The target is the U-box domain of U-box domain-containing protein 29 from Arabidopsis thaliana: TVPSFFKCPISLDVMRSPVSLCTGVTYDRASIQRWLDGGNNTCPATMQLLKTKDFVPNLTLQRLINIWSDSIGRR

The starting antibody Fv, with each chain numbered sequentially: VH: EVQLVQSGAEVKKPGSSVKVSCKASGYTRTGYHMHWVRQAPGQGLEWIGEISTYFGIAKYNQKFKDRATLTVDKSTSTAYMELSSLRSEDTAVYYCARVDLLRFFAYPDVWGQGTLVTVSS VL: DIQMTQSPSSVSASVGDRVTITCKASQSISSNLAWYQQKPGKSPKLLIYKASNLASGVPSRFSDSGSGTDFTLTISSLQPEDFATYFCQQEYSLPLTFGGGTKVEIK

Here is the predicted structure of the unmutated complex.
């Protein structure tokens, strides 16, 4: 029942800290950082070669995940 | 553990197509890429392409770009490789191989058992 | 495409021998090299990745050396289960390419 848009393409777990690559694909920060630190130069989901390894927080997605997480924590 | 189970051997005529399946079983709880590699009798390994299972986006060895199609069916955890316009030199064992993205490297760590495709007239 | 050239094409050896296999890339691939073992009728098995890392469950008698264009796989003391064909593979650029293989046979 977890929305797919909240899942990291690497781990398939809910993202704790969503960050976006230059390809527009969003990952959990911890997972994509380790992917890049392992010497990989591609976006895992698209397999596109990255023009830059920089990534930026997806603050809107973070807000949506937090709202969703709060809603399922209320039983 | 994850296992990759491929469809059975096929005998095909030149000019036809073949579609080989590769079903992932066990834990498929992470993102992965599926590679397709072939091995002609007595020959080395040749990379056909890879597909990212998240969006179903594929990349191909240019040699096969016009004849190969890689797809995935997420609902059945099955990847497919279709090769069209078959020729006798396409006779080979075809392998699927998984790259588990959570291991943070791009080398296959699980291989299917192989599917022999024989093209003869 | 990056061509991977393996030598020798075959090696005859006895149990206990040190076996070395070389792999040369047509351009620098840094350390983006893997080694695979393949026994007759079986699928390849990953031995070493990123030119220095043993895959899970691979005995320490397997090692590699090199970077850039020249790489060497070493089996320090050949065991009966090591008679197989070995392939190198680069993952520096697409298309991924493999060496032609080295068959290690019993003398």
């Amino acid at each position: 029942t977890v929305p797919s848009f909240f899942k990291c393409p690497i781990s398939l777990d809910v993202m704790r800290s969503p960050v976006s690559l230059c390809t527009g694909v969003t990952y959990d920060r911890a997972s994509i950082q380790r992917w890049l630190d392992g010497g990989n130069n591609t976006c895992p989901a698209t397999m596109q070669l990255l023009k830059t390894k920089d990534f930026v927080p997806n603050l809107t997605l973070q807000r949506l995940i937090n709202i969703w997480s709060d809603s399922i924590g209320r039983r | 553990e994850v296992q990759l189970v491929q469809s059975g051997a096929e005998v095909k005529k030149p000019g036809s197509s073949v579609k080989v399946s590769c079903k992932a079983s066990g834990y498929t709880r992470t993102g992965y890429h599926m590679h397709w590699v072939r091995q002609a009798p007595g020959q080395g390994l040749e990379w056909i392409g890879e597909i990212s299972t998240y969006f179903g986006i594929a990349k191909y060895n240019q040699k096969f770009k016009d004849r190969a199609t890689l797809t995935v069916d997420k609902s059945t955890s099955t990847a497919y490789m279709e090769l069209s316009s078959l020729r006798s030199e396409d006779t080979a064992v075809y392998y699927c191989a998984r790259v588990d993205l959570l291991r943070f490297f791009a080398y296959p760590d699980v291989w299917g058992q192989g599917t022999l495709v024989t093209v003869s007239s | 495409d990056i061509q991977m050239t393996q030598s020798p094409s075959s090696v005859s050896a006895s149990v206990g021998d040190r076996v070395t296999i070389t792999c040369k890339a047509s351009q620098s691939i840094s350390s983006n090299l893997a080694w695979y073992q393949q026994k007759p009728g079986k699928s390849p098995k990953l031995l070493i990745y990123k030119a220095s890392n043993l895959a899970s469950g691979v005995p320490s008698r397997f090692s590699d050396s090199g970077s850039g264009t020249d790489f060497t796989l070493t089996i320090s003391s050949l065991q009966p289960e090591d008679f197989a064909t070995y392939f190198c593979q680069q993952e520096y650029s697409l298309p991924l390419t493999f060496g032609g293989g080295t068959k290690v046979e019993i003398k």

All structures and changes in binding described here are computed, not measured, and reflect how a structure prediction model rates each variant's interface.

## Design 1: heavy-chain S52G+A106T

With heavy-chain S52G+A106T, predicted affinity rises, and this design becomes the template for further mutations. Ser52 hydrogen-bonds to the backbone of target Pro44 and Ala45 and rests against Met47, whereas Gly52 only grazes Met47. In CDR-H3, Ala106 hardly reaches target Asn40, but the larger Thr106 meets target Trp35. Heavy-chain Phe104 also gains target Ile10, while heavy-chain Leu101 leaves Pro44. The new packing may outweigh the lost hydrogen bonds, although neither mutation can be credited alone.

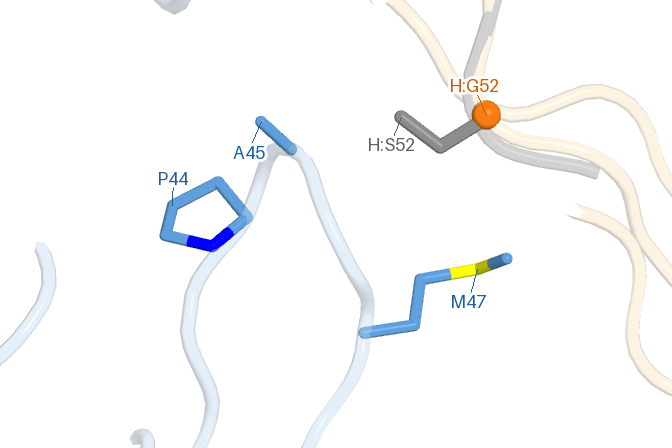
Heavy-chain S52G, with the old side chain in gray, the new residue in orange and target Pro44, Ala45 and Met47 in blue. Throughout, dashed lines are the polar contacts of just the one model drawn; only those that persist from model to model count as bonds in the text.

## Design 2: heavy-chain G31W+A58I

Heavy-chain G31W+A58I is computed to be strongly unfavorable. Gly31, in CDR-H1, forms a backbone-to-backbone hydrogen bond with target Ile10, which Trp31 trades for contact with Pro9. Position 58 stays at the margin of target Met47. Heavy-chain Lys59 and Phe104 lose their hydrogen bonds to target Met47 and Asn40, and heavy-chain Leu101 shifts from Ile10 to Pro44. Such scattered changes suggest that the added bulk disturbs the seating of several loops.

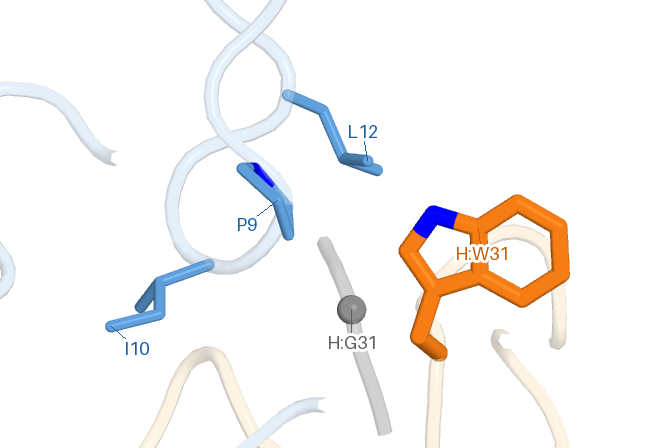
Heavy-chain G31W beside target Pro9, Ile10 and Leu12.

## Design 3: heavy-chain T30L+L101W

Predicted affinity falls steeply with heavy-chain T30L+L101W. In the template, Thr30 skims the target loop from Ile10 to Leu12, and Leu101 sits against target Ile10 and Trp35. The variant cannot be placed reliably on the target, so its contacts are unknown. An indole may be too large for the space leucine fills, but T30L could also be responsible.

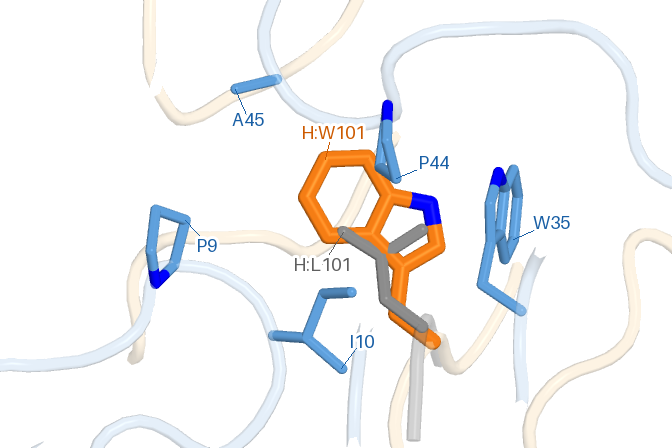
Heavy-chain L101W with target Ile10, Trp35 and Pro44.

## Design 4: heavy-chain F55L + light-chain A55E

Heavy-chain F55L + light-chain A55E is computed to be slightly favorable, and both mutations join the template. Phe55, in CDR-H2, covers target Val25, Ala45 and Thr46, while the smaller Leu55 keeps only Ala45. Light-chain position 55 has no stable contact in either form, though light-chain Lys50 gains a hydrogen bond to the backbone of target Gly38. The aromatic ring appears dispensable, but the source of the small gain is uncertain.

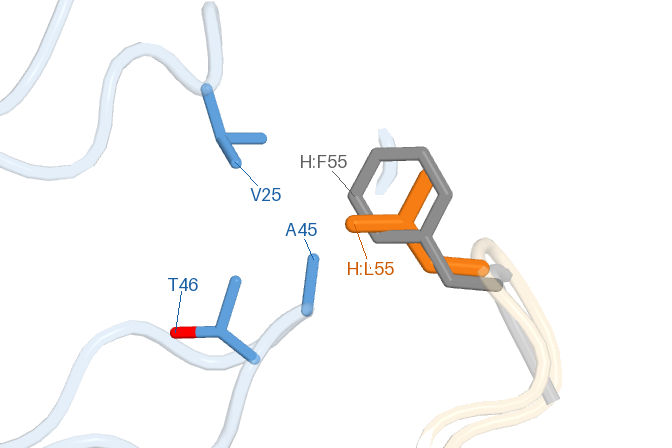
Heavy-chain F55L near target Val25, Ala45 and Thr46.

## Design 5: heavy-chain G31A + light-chain S52G

For heavy-chain G31A + light-chain S52G, predicted affinity falls. Ala31 touches target Ile10 and Leu12 but lacks glycine's backbone hydrogen bond, and heavy-chain Leu101 loses Ile10. Light-chain position 52 has no lasting contact before or after. The alanine is thus the likelier cause: where two backbones approach closely, even a methyl group can be hard to accommodate.

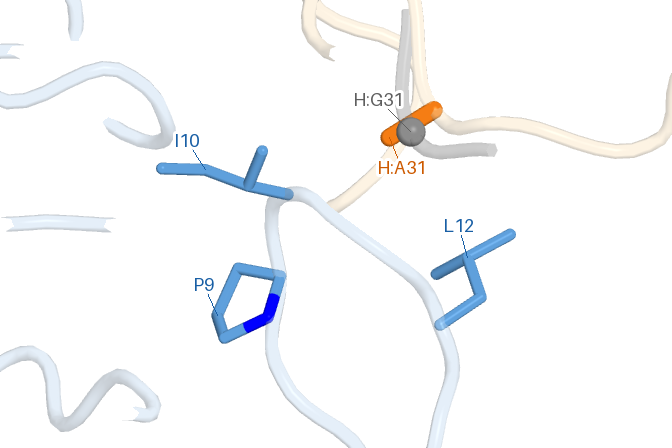
Heavy-chain G31A beside target Pro9, Ile10 and Leu12.

## Design 6: heavy-chain G31A+Y54F

The heavy-chain pair G31A+Y54F is computed to be unfavorable. Phe54 retains tyrosine's contact with target Pro9 and adds Leu12. Ala31 also touches target Leu12, and this time keeps the hydrogen bond to Ile10, so loss of that bond cannot explain both alanine designs. They do share the separation of heavy-chain Leu101 from target Ile10, which may reflect a subtly altered fit.

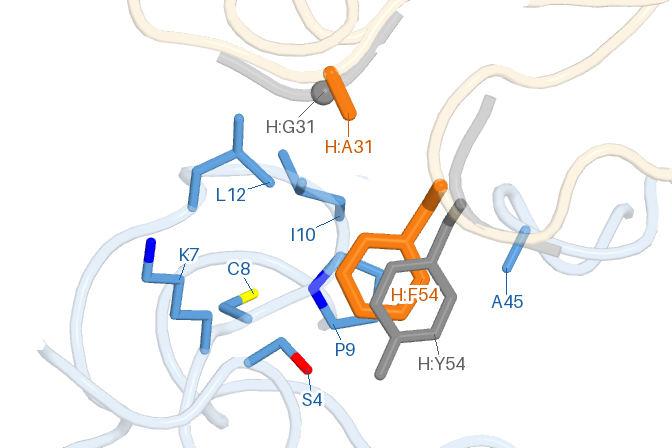
Heavy-chain G31A+Y54F with target Pro9, Ile10, Leu12 and Ala45.

## Design 7: heavy-chain E50L+Y54M

Predicted affinity falls when the heavy chain carries E50L+Y54M. Leu50 lies against target Met47 as Glu50 does, and Met54 keeps target Pro9 while adding Ala45. Heavy-chain Ile57 gains Met47, but heavy-chain Leu101 loses Ile10 and light-chain Lys50 loses its bond to Gly38. Extra nonpolar contact in CDR-H2 seems insufficient to offset these losses, or the removal of a carboxylate and a rigid ring.

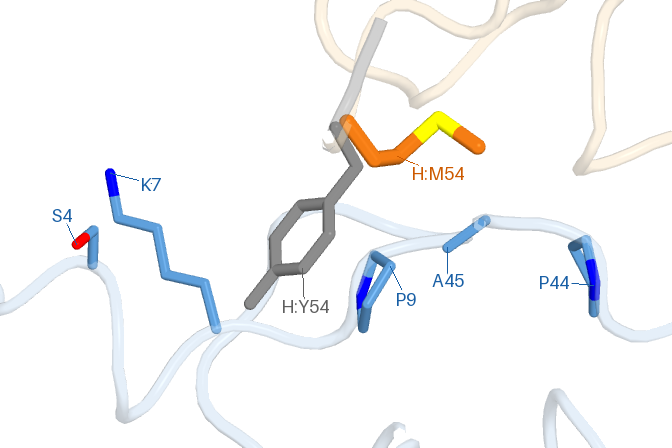
Heavy-chain Y54M near target Pro9, Pro44 and Ala45.

## Design 8: heavy-chain G56E+F105H

Heavy-chain G56E+F105H leaves predicted affinity about level, and the template stands. Neither Gly56 nor Glu56 engages the target steadily, and His105, like Phe105, only brushes target Trp35 and Asn40. Heavy-chain Ile57 gains target Met47 as light-chain Lys50 gives up its bond to Gly38. The peripheral location of both mutations probably explains the tolerance.

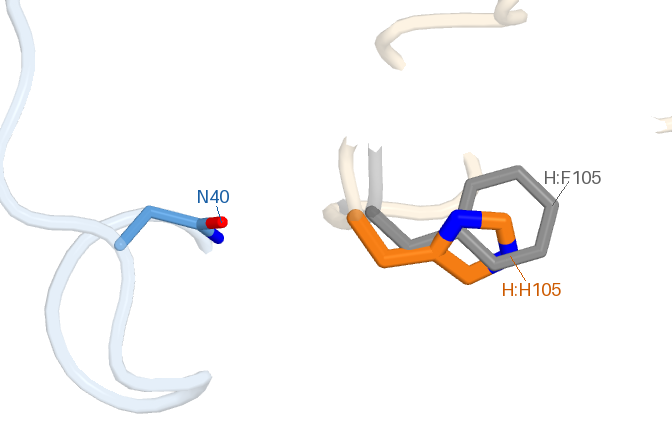
Heavy-chain F105H beside target Asn40.

## Design 9: heavy-chain F105N + light-chain E91N

Predicted affinity rises slightly with heavy-chain F105N + light-chain E91N, and the pair is carried forward. Asn105 keeps the same glancing relationship to target Trp35 and Asn40, and light-chain position 91 makes no steady contact as either residue. Shedding a little-used hydrophobic ring or a charge might help, but the contacts do not explain the gain.

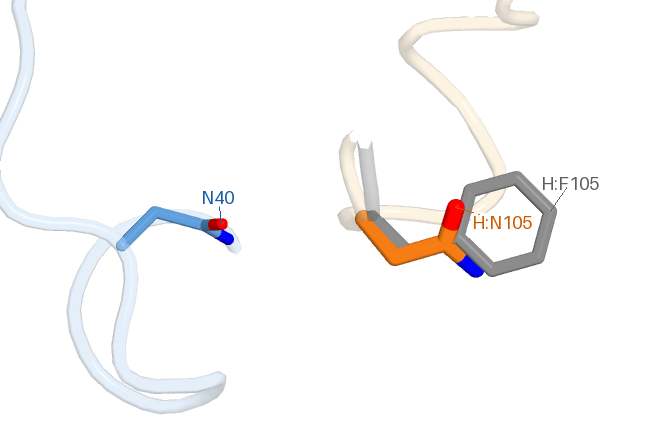
Heavy-chain F105N beside target Asn40.

## Design 10: heavy-chain I57Q+T106L

Heavy-chain I57Q+T106L is computed to be highly unfavorable. Gln57 still meets target Thr46, and Leu106 still meets target Trp35. Heavy-chain Leu55 loses Ala45, while heavy-chain Tyr54 reaches target Val25 and heavy-chain Lys59 bonds to the Met47 backbone. These modest shifts do not account for so large a penalty. Glutamine may be too long and polar for its site, or leucine too bulky beside the target's indole.

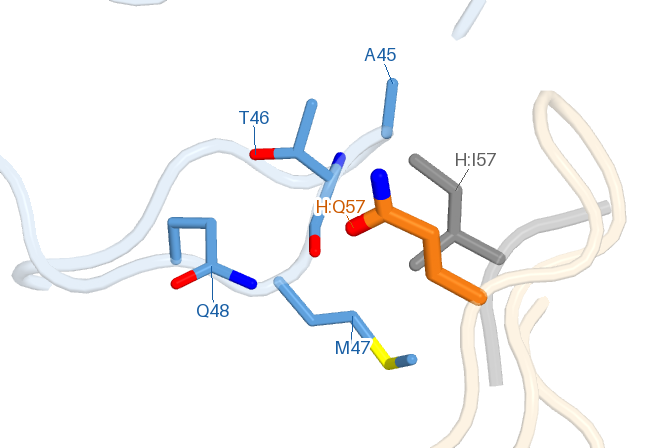
Heavy-chain I57Q along target Ala45, Thr46, Met47 and Gln48.

## Design 11: heavy-chain G31I+L101R

With heavy-chain G31I+L101R, predicted affinity falls sharply. No trustworthy binding geometry emerges, so any explanation rests on the template. Isoleucine puts a branched side chain where Gly31 approaches the backbone of target Ile10, and arginine brings charge to the nonpolar surface of target Ile10 and Trp35. Either could be disruptive.

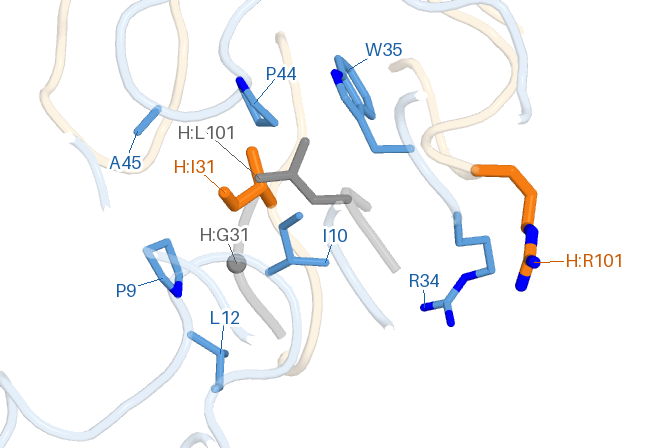
Heavy-chain G31I+L101R with target Ile10, Leu12, Arg34 and Trp35.

## Design 12: heavy-chain I57T + light-chain L96V

Heavy-chain I57T + light-chain L96V is computed to be roughly neutral and is not adopted. Thr57 contacts target Met47 in place of Thr46, which heavy-chain Leu55 takes over. Light-chain position 96 remains without a stable partner. Heavy-chain Lys59 gains a bond to the Met47 backbone, perhaps offset by heavy-chain Arg29 nearing the like-charged target Lys7. Threonine shares isoleucine's beta branch, which may help it fit.

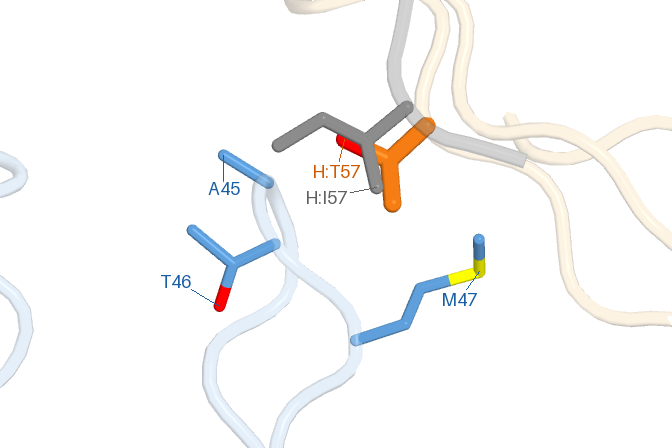
Heavy-chain I57T along target Ala45, Thr46 and Met47.

## Design 13: heavy-chain Y54F+N105T

Predicted affinity hardly moves with heavy-chain Y54F+N105T, so the template is retained. Tyr54 contacts target Pro9 and Ala45 in this template, whereas Phe54 contacts Pro9 and Leu12. Thr105 stays peripheral, and heavy-chain His33 loses its packing against target Pro44. The tyrosine hydroxyl appears unnecessary, which points toward G31A as the liability in design 6.

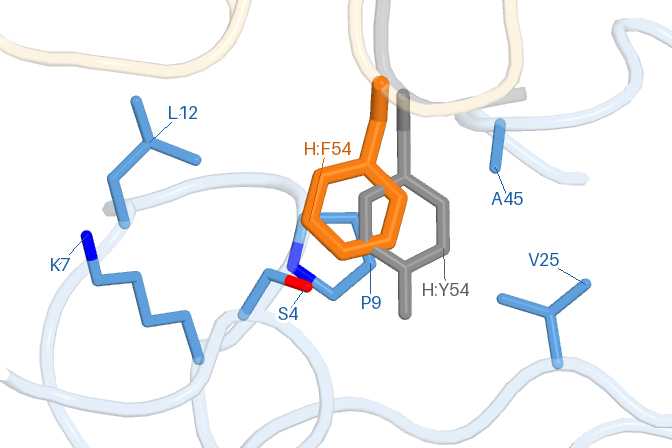
Heavy-chain Y54F near target Pro9, Leu12 and Ala45.

## Design 14: heavy-chain Y54F+L55Y

Combining heavy-chain Y54F+L55Y is computed to make little difference, and neither mutation is kept. Phe54 again exchanges target Ala45 for Leu12, and heavy-chain His33 again loses packing with Pro44. Tyr55 holds leucine's contact with target Ala45 and extends to Val25. As in design 4, the wider reach of a ring here brings no evident advantage.

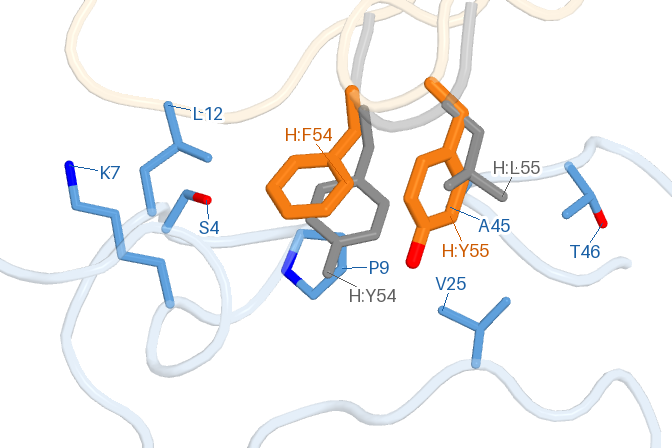
Heavy-chain Y54F+L55Y with target Pro9, Leu12, Val25 and Ala45.

## Design 15: heavy-chain T30Y+A58L

A large fall in predicted affinity accompanies heavy-chain T30Y+A58L. Position 30 still only skirts the target loop from Ile10 to Leu12, as position 58 does target Met47. Heavy-chain Leu55 and Ile57 gain target Thr46 and Met47, respectively, while light-chain Lys50 loses its bond to Gly38. The contacts leave the size of the fall unexplained, although designs 2 and 3 also enlarge one of these positions and fare badly.

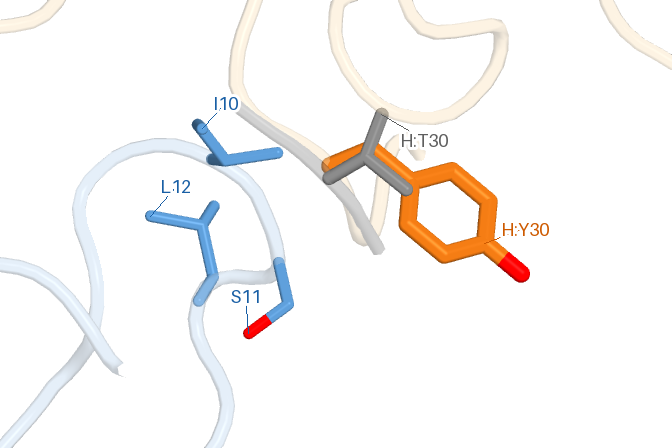
Heavy-chain T30Y beside target Ile10, Ser11 and Leu12.

## Design 16: heavy-chain G31V+L101M

Heavy-chain G31V+L101M is computed to be very unfavorable. Val31 leans on target Pro9 and Leu12 and forfeits the backbone bond to Ile10. Met101 keeps target Trp35 but exchanges Ile10 for Pro44, leaving heavy-chain Leu102 to contact Ile10. The arrangement around Ile10 again seems important, though the effects of the two mutations cannot be separated.

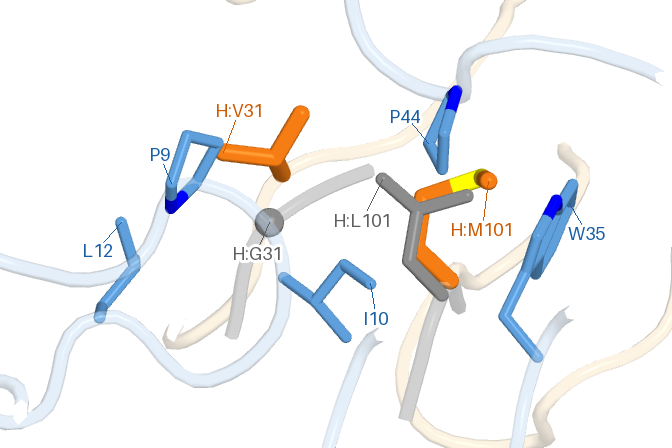
Heavy-chain G31V+L101M with target Pro9, Ile10, Leu12, Trp35 and Pro44.

## What the target asks of a binder

Design 9 ranks highest, with a confidently modelled interface and a predicted affinity far above that of the starting antibody. It carries heavy-chain S52G+F55L+F105N+A106T and light-chain A55E+E91N.

Its sequence: VH: EVQLVQSGAEVKKPGSSVKVSCKASGYTRTGYHMHWVRQAPGQGLEWIGEIGTYLGIAKYNQKFKDRATLTVDKSTSTAYMELSSLRSEDTAVYYCARVDLLRFNTYPDVWGQGTLVTVSS VL: DIQMTQSPSSVSASVGDRVTITCKASQSISSNLAWYQQKPGKSPKLLIYKASNLESGVPSRFSDSGSGTDFTLTISSLQPEDFATYFCQQNYSLPLTFGGGTKVEIK

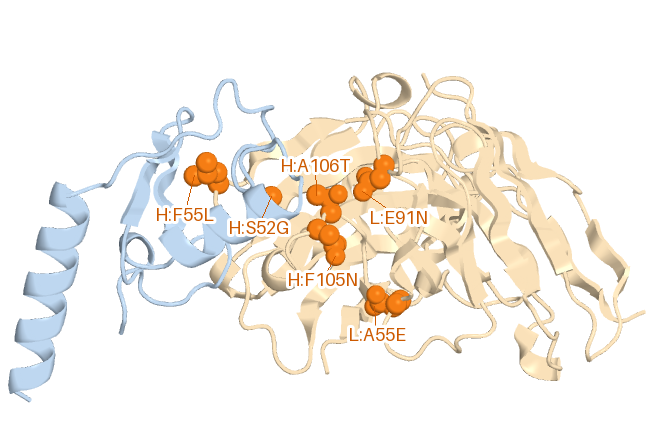
The whole final complex, with the target pale blue, the antibody pale orange and side chains that differ from the start as orange spheres.

The predictions favor a close backbone approach to target Ile10 through heavy-chain Gly31, together with compact CDR-H3 packing. Heavy-chain Leu101 and Phe104 bridge target Ile10 and Trp35, with Phe104 also lying along the helix at Ser31 and Arg34 and bonding through its backbone to Asn40. The small heavy-chain Thr106 adds to the cover on Trp35, heavy-chain Leu102 meets target Ser11, and light-chain Lys50 bonds to the backbone of target Gly38.

Along the target loop from Pro44 to Met47, heavy-chain His33 supplies a hydrogen bond, and heavy-chain Glu50 and Lys59 contact Met47. Here the preferred heavy chains have glycine at 52, an aromatic ring at 54 against target Pro9, leucine or tyrosine at 55, and a beta-branched residue at 57. Heavy-chain position 105 accepts small polar residues.

The predictions disfavor heavy chains that replace Gly31 or Leu101, enlarge positions 30 or 58, or carry E50L+Y54M or I57Q+T106L. Since every design changes a pair of residues, these single-position preferences remain inferences. Overall, preserving the fit around target Ile10 and Trp35 appears to serve predicted affinity better than adding hydrophobic bulk.